User: How does this starting minibinder sit on its target, an XRE family transcriptional regulator from Nevskiaceae?

Target: MPRSRKSRYADEYRVLLELLADARIASGITQVELSKKTGTSQGMLSKIERGVVRIDMADLLDYIDGIGADPIAFMTSYLKAIGWKPSGKKRKS

Starting design: GLSLKELIEKYKELVKKLIEVIKKAFGGAFKKFAKEMKKALKEALKKGLDPIEALVHFAMKKIKKNPPDQEEFEKEVNAIADEGDALIEEIKAQ

Modelled complex:
């Protein structure tokens, strides 16, 4: 059966978390160091990365900034990873 | 309270426990992933990263390809991660 809209969103959210953790680890910044830069506790960052607690947009931007990445570039990578397309622009005749 | 040395030893034991949880989840496939896991842990230690966060990241990334008991695996890993977070907070308080 085709995946439901809810299942597709869950998969896409897990991709976001994987990309976030991958980026932090690649930068060499620990959860403790990131907690100091963002004001989000290390335990909360741990829960966010594991998908136990959802991240809101403001905390997401603070996370990306805290690891020294560019939020626009990160979101571009995320959109590509999930295959996102603008409505009405997927094909040209 | 526990001394810094005792907290570090508790943390090391928790790392060993997490590795055993990962071994159980991979089952017969563990040999296939063991080199990759050891590499991920080595790289994390070189960067000064927390070993439990590195192993949790590795485990969630590799096991998410539908292991038979993914829910039980995630519960066990999350319990260990929460305990690890608590130990890190105590170590920071030193």
């Amino acid at each position: 059966m085709p995946r439901s809209r809810k299942s597709r969103y869950a998969d896409e959210y897990r991709v976001l978390l994987e990309l976030l953790a991958d980026a932090r680890i690649a930068s060499g910044i620990t959860q403790v160091e990131l907690s100091k830069k963002t004001g989000t506790s290390q335990g909360m960052l741990s829960k966010i990365e594991r998908g136990v607690v959802r991240i809101d947009m403001a905390d997401l931007l603070d996370y990306i900034d805290g690891i020294g990445a560019d939020p626009i570039a990160f979101m571009t990578s995320y959109l590509k990873a999930i295959g996102w397309k603008p409505s009405g622009k997927k094909r040209k005749s | 309270g526990l001394s810094l040395k005792e907290l570090i030893e508790k943390y090391k034991e928790l790392v060993k426990k997490l590795i055993e949880v990962i071994k159980k989840a991979f089952g017969g496939a563990f040999k296939k992933f063991a080199k990759e896991m050891k590499k991920a842990l080595k790289e994390a230690l070189k960067k000064g990263l927390d070993p439990i966060e590195a192993l949790v990241h590795f485990a969630m990334k590799k096991i998410k390809k539908n292991p038979p008991d993914q829910e039980e695996f995630e519960k066990e890993v999350n319990a260990i991660a929460d305990e690890g977070d608590a130990l890190i907070e105590e170590i920071k308080a030193q």

Reply: All structures and outcomes here are computed, so experiments might show something different. On the binder's third helix, Glu53 pairs with target Arg24, while His57 and Lys61 engage target Asp22. On its fourth, Asn78, Asp82 and Asp85 surround target Arg50. Binder loop residue Leu49 rests against target Ile25 and Thr30.

User: What happens with Lys61→Asn and Asp85→Leu in the binder?

Reply: The candidate ranks lower than the start, with no reliable placement. The changes remove charges that pair with target Asp22 and Arg50, but their effects can't be separated.

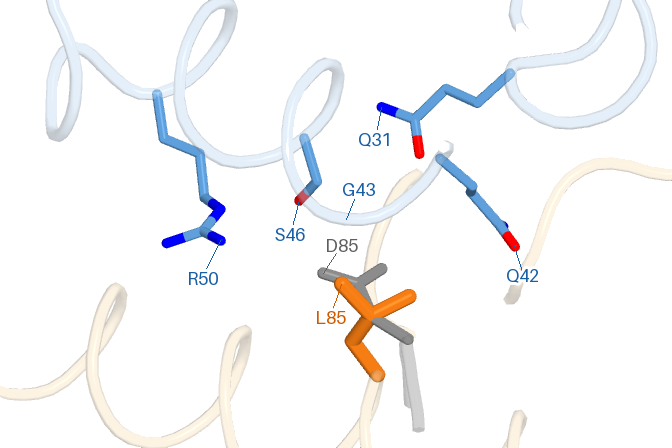
Asp85→Leu near target Gln42, Ser46 and Arg50, with the old side chain gray, the new orange and target residues blue. Dashes in these pictures mark polar contacts in a single prediction; only those that persist from model to model count as bonds in the text.

User: And Leu49→Phe with Glu74→Arg?

Reply: This ranks higher, and both carry forward. Phe49 keeps leucine's contacts and adds target Gly28 and Ile29. Arg74 replaces a salt bridge to target Arg14 with a like charge, so the ring's broader packing may outweigh an electrostatic cost, though neither change is tested alone.

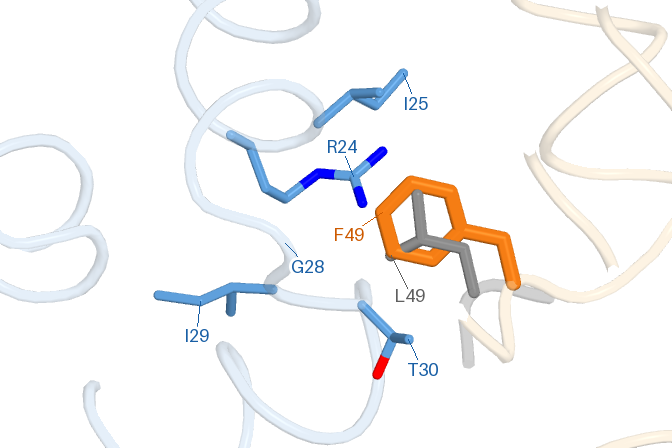
Leu49→Phe beside target Ile25, Gly28, Ile29 and Thr30.

User: What about Asn78→His?

Reply: It ranks lower than the best design so far. Histidine keeps the hydrogen bond to target Arg50 and adds packing there and on target Val52, so the contacts don't explain the drop.

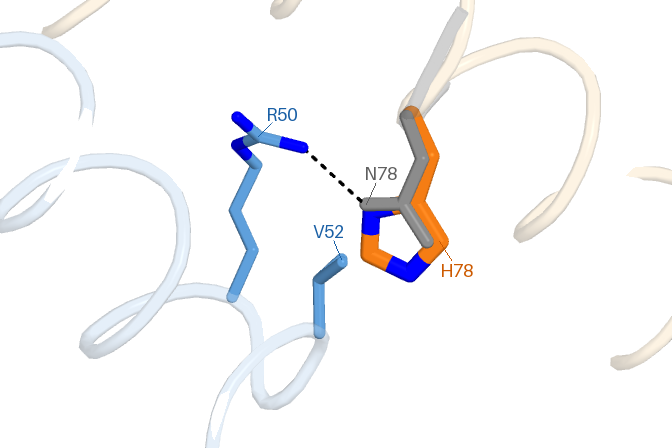
Asn78→His beside target Arg50 and Val52.

User: How does Phe49→Glu fare?

Reply: Far lower, with its position on the target uncertain. A carboxylate probably suits the nonpolar surface around target Ile25 much less than a ring does.

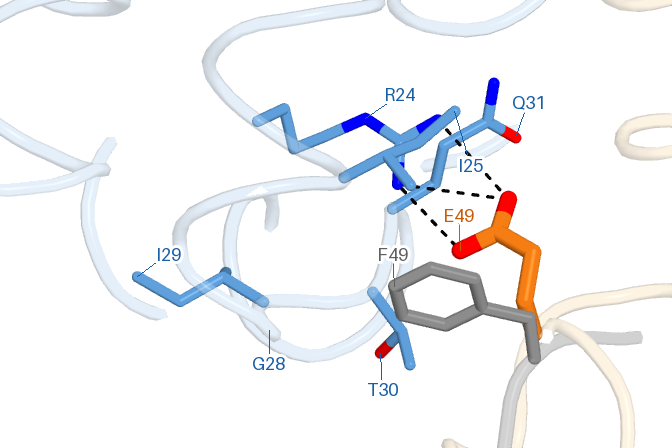
Phe49→Glu near target Ile25 and Thr30.

User: And Asp82→Ala?

Reply: That candidate ranks lower. Aspartate forms salt bridges with target Lys47 and Arg50, whereas alanine only grazes Arg50. Losing that charge pairing is the likely cost.

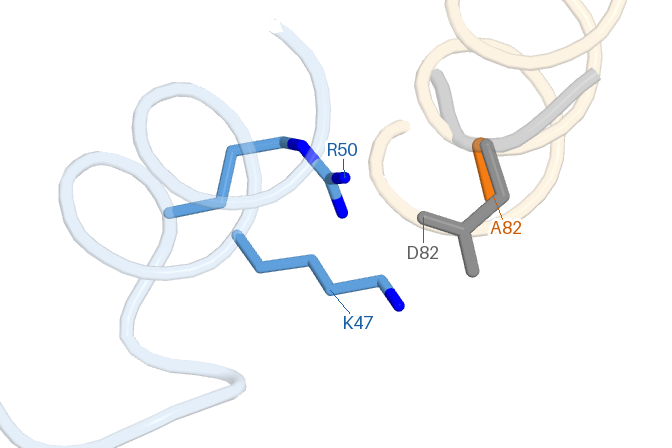
Asp82→Ala beside target Lys47 and Arg50.

User: What do Asn78→Asp and Asp85→Glu do?

Reply: Together they rank lower, although both form salt bridges with target Arg50. The longer Glu85 loses the hydrogen bond to target Gln42 and the contact with target Gly43, suggesting that fit matters more than extra charge.

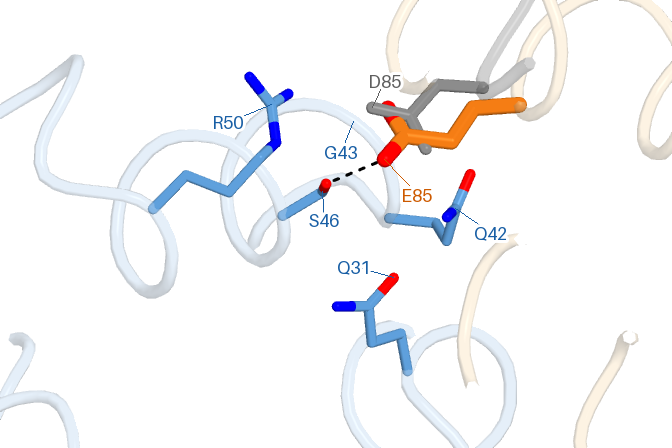
Asp85→Glu near target Gln42, Gly43, Ser46 and Arg50.

User: What about Glu53→Asp?

Reply: It ranks higher and is kept. The shorter acid retains the salt bridge to target Arg24 and the contact with target Gln31, while lying near the like-charged target Glu49. Binder Ile88 now touches target Gln42, but other contacts go, leaving the reason unclear.

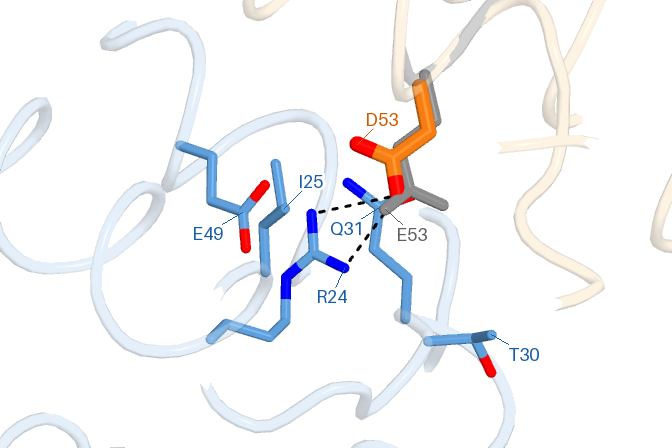
Glu53→Asp near target Arg24, Gln31 and Glu49.

User: And Asn78→Arg with Asp82→His?

Reply: The pair ranks far lower and cannot be placed reliably. Putting a positive charge beside target Arg50 while removing one of its acidic partners plausibly turns attraction into repulsion.

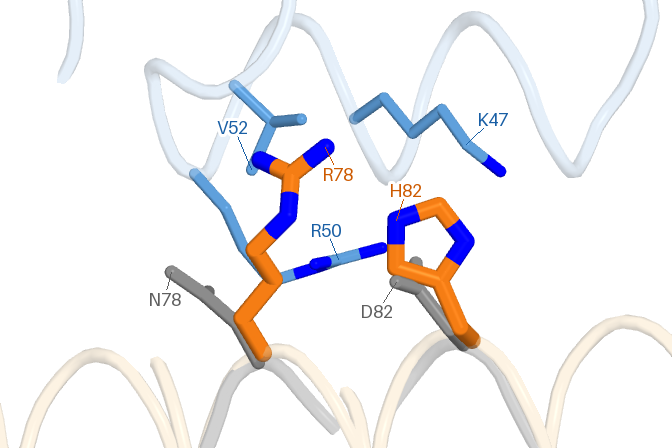
Asn78→Arg and Asp82→His, laid onto the earlier design's pose, near target Lys47 and Arg50.

User: How does Asp53→Tyr do?

Reply: It falls far lower, with no dependable pose. Tyrosine cannot form the salt bridge to target Arg24, and its bulk may not fit.

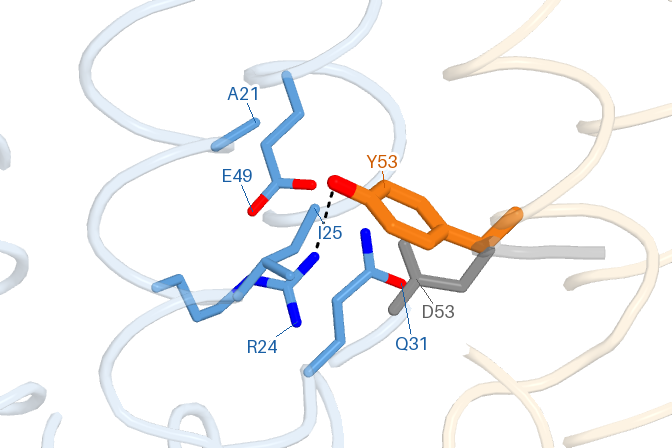
Asp53→Tyr near target Arg24, Ile25 and Gln31.

User: What comes of Lys64→Arg?

Reply: The ranking stays about level, so lysine remains. In the best design so far, Lys64 has no consistent partner. Arginine pairs with target Glu18 and touches target Arg14 and Val15, yet these additions bring no clear benefit.

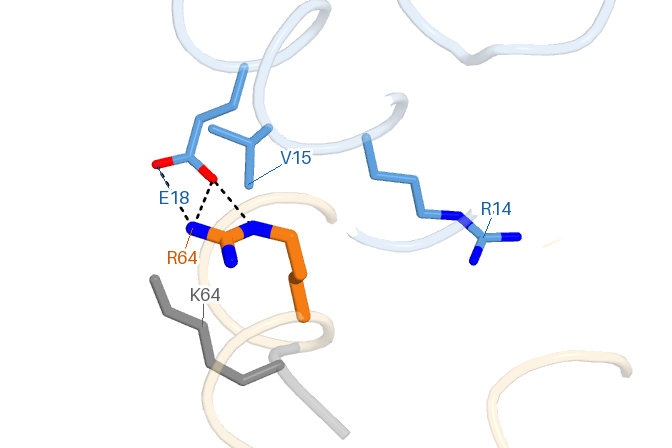
Lys64→Arg beside target Arg14, Val15 and Glu18.

User: And Asn78→Met?

Reply: This ranks far lower, and the complex is uncertain. Methionine lacks the amide that hydrogen-bonds to target Arg50, which suggests that this spot needs a compact polar group.

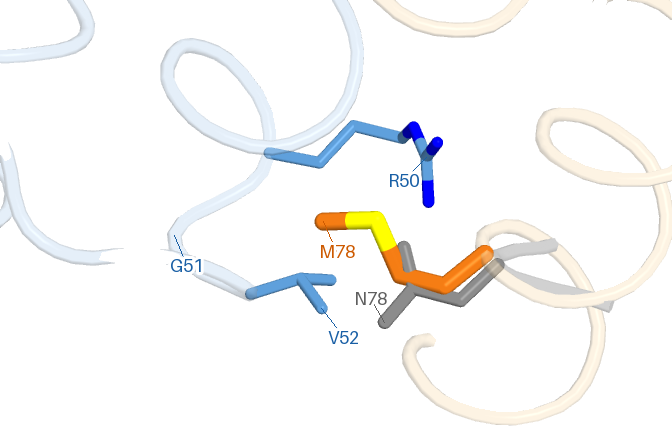
Asn78→Met, overlaid on the earlier design's pose, near target Arg50 and Val52.

User: What about Asn78→Asp and Asp85→Glu, now with binder Asp53 present?

Reply: This time they rank far lower, without a trustworthy pose. Disturbing the fit around target Gln42 and Arg50 may again be responsible, but the contacts don't explain the steeper fall.

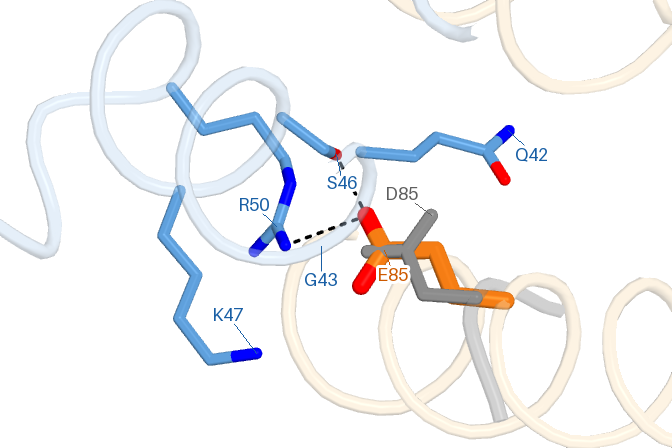
Asp85→Glu near target Gln42, Ser46, Lys47 and Arg50.

User: How about Phe49→Thr?

Reply: The candidate lands far lower. Phenylalanine covers target Ile25, Gly28, Ile29 and Thr30, while threonine merely brushes Thr30. Since both neutral threonine and charged glutamate fare badly, lost hydrophobic coverage is a likely shared cause.

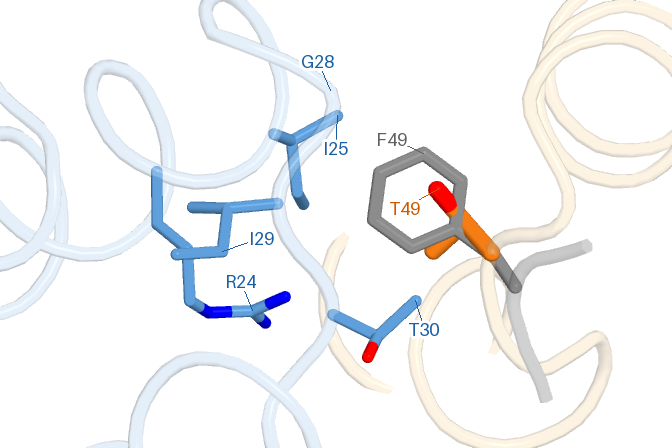
Phe49→Thr beside target Ile25, Gly28, Ile29 and Thr30.

User: And Val56→Tyr with Asn78→Met?

Reply: They rank far lower, with no settled placement. Both original residues contact target Arg50. Met78 alone already causes a large drop, so this says little about tyrosine.

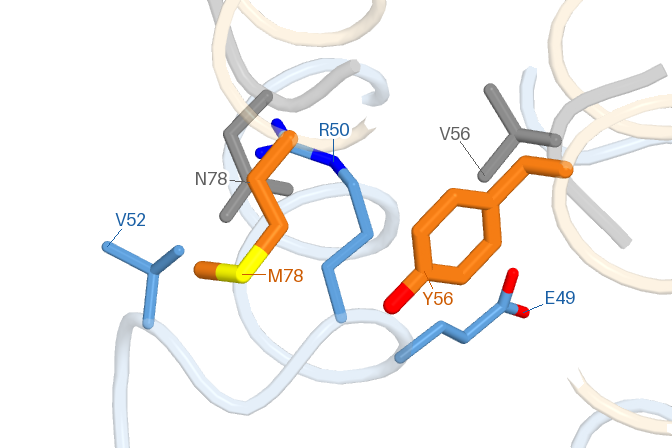
Val56→Tyr and Asn78→Met near target Glu49, Arg50 and Val52.

User: What does Gly84→Arg do?

Reply: It ranks higher, giving a new best design so far. Glycine has no lasting target contact, whereas the long arginine reaches target Gln31 with a hydrogen bond. That probably outweighs binder Asp53 losing touch with the same glutamine.

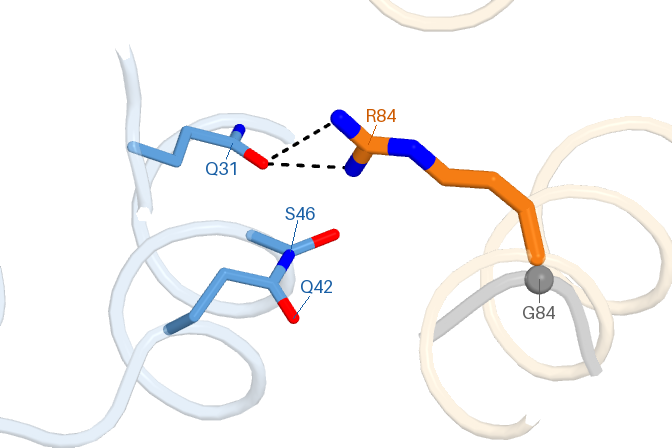
Gly84→Arg near target Gln31, Gln42 and Ser46.

User: And Ala44→Met with Lys92→Gln?

Reply: The pair ranks higher, and both stay. Neither old residue contacts the target consistently at this stage. Met44 lies against target Ile25, while Gln92 just skims target Val32. Added hydrophobic packing is a plausible reason, though neither change is isolated.

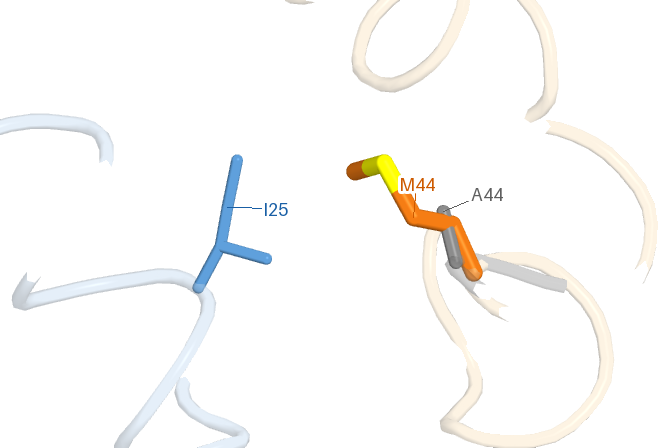
Ala44→Met beside target Ile25.

User: What about Val56→Glu?

Reply: It ranks far lower. Like valine, glutamate lies against target Arg50, but it gains no salt bridge and may bury its charge without compensation. Binder Arg84 also leaves target Gln31 for target Ser46, approaching the positive Arg50.

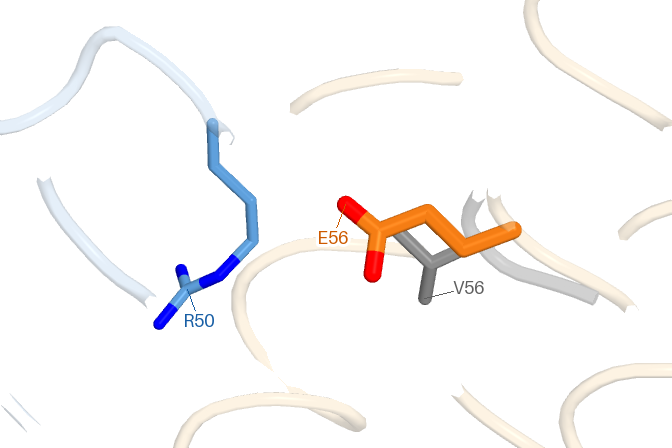
Val56→Glu beside target Arg50.

User: How do His57→Lys and Ala81→Val fare?

Reply: Far lower. Lysine turns histidine's hydrogen bond with target Asp22 into a salt bridge but loses target Ala21, while valine, like alanine, touches target Arg50. Binder Asp53 and Val56 lose target Arg24 and Arg50 respectively, so either change may be unsettling the third helix's fit.

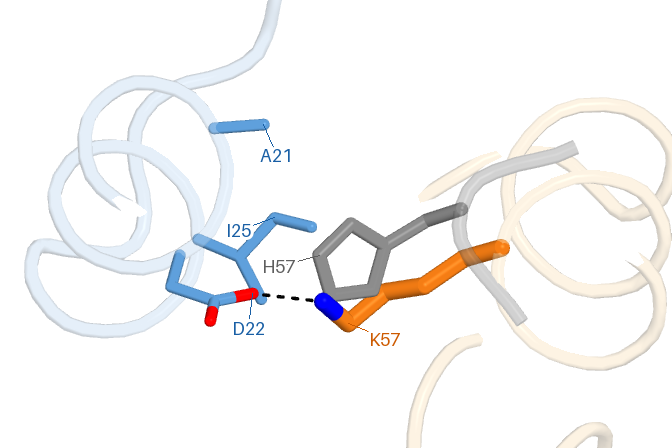
His57→Lys beside target Ala21, Asp22 and Ile25.

User: Which design is best overall?

Reply: The one carrying Ala44→Met, Leu49→Phe, Glu53→Asp, Glu74→Arg, Gly84→Arg and Lys92→Gln. It ranks far higher than the start, with a confidently predicted interface.

Final design: GLSLKELIEKYKELVKKLIEVIKKAFGGAFKKFAKEMKKALKEMLKKGFDPIDALVHFAMKKIKKNPPDQEEFRKEVNAIADERDALIEEIQAQ

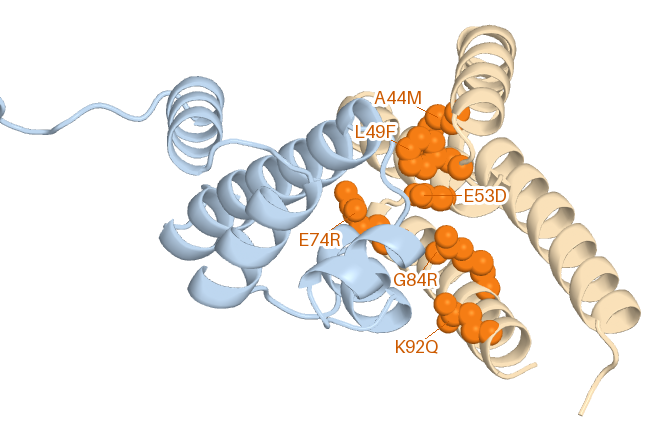
The final complex, with the target pale blue, the binder pale orange and side chains that differ from the start as orange spheres.

User: What does this target want from a binder?

Reply: The predictions favor a close-fitting polar cluster around target Arg50: binder Asn78, Asp82 and Asp85, with the acids also reaching target Lys47, Gln42 and Ser46. The binder's small nonpolar Val56 and Ala81 flank that arginine.

Around target Ile25, they favor broad packing from binder Phe49, joined by Met44 and His57. A short acid at binder position 53 suits target Arg24, and a long hydrogen-bond donor at 84 reaches target Gln31. Binder His57 and Lys61 engage target Asp22. Binder Arg74 and Gln92 arrive only alongside other changes, so their own value is unknown.

The predictions argue against small polar or acidic residues at binder position 49, a bulky ring at 53, an acid at 56, larger replacements for Asn78 and loss of the acid at 82. Around target Arg50, they favor preserving the fit over adding charge or bulk.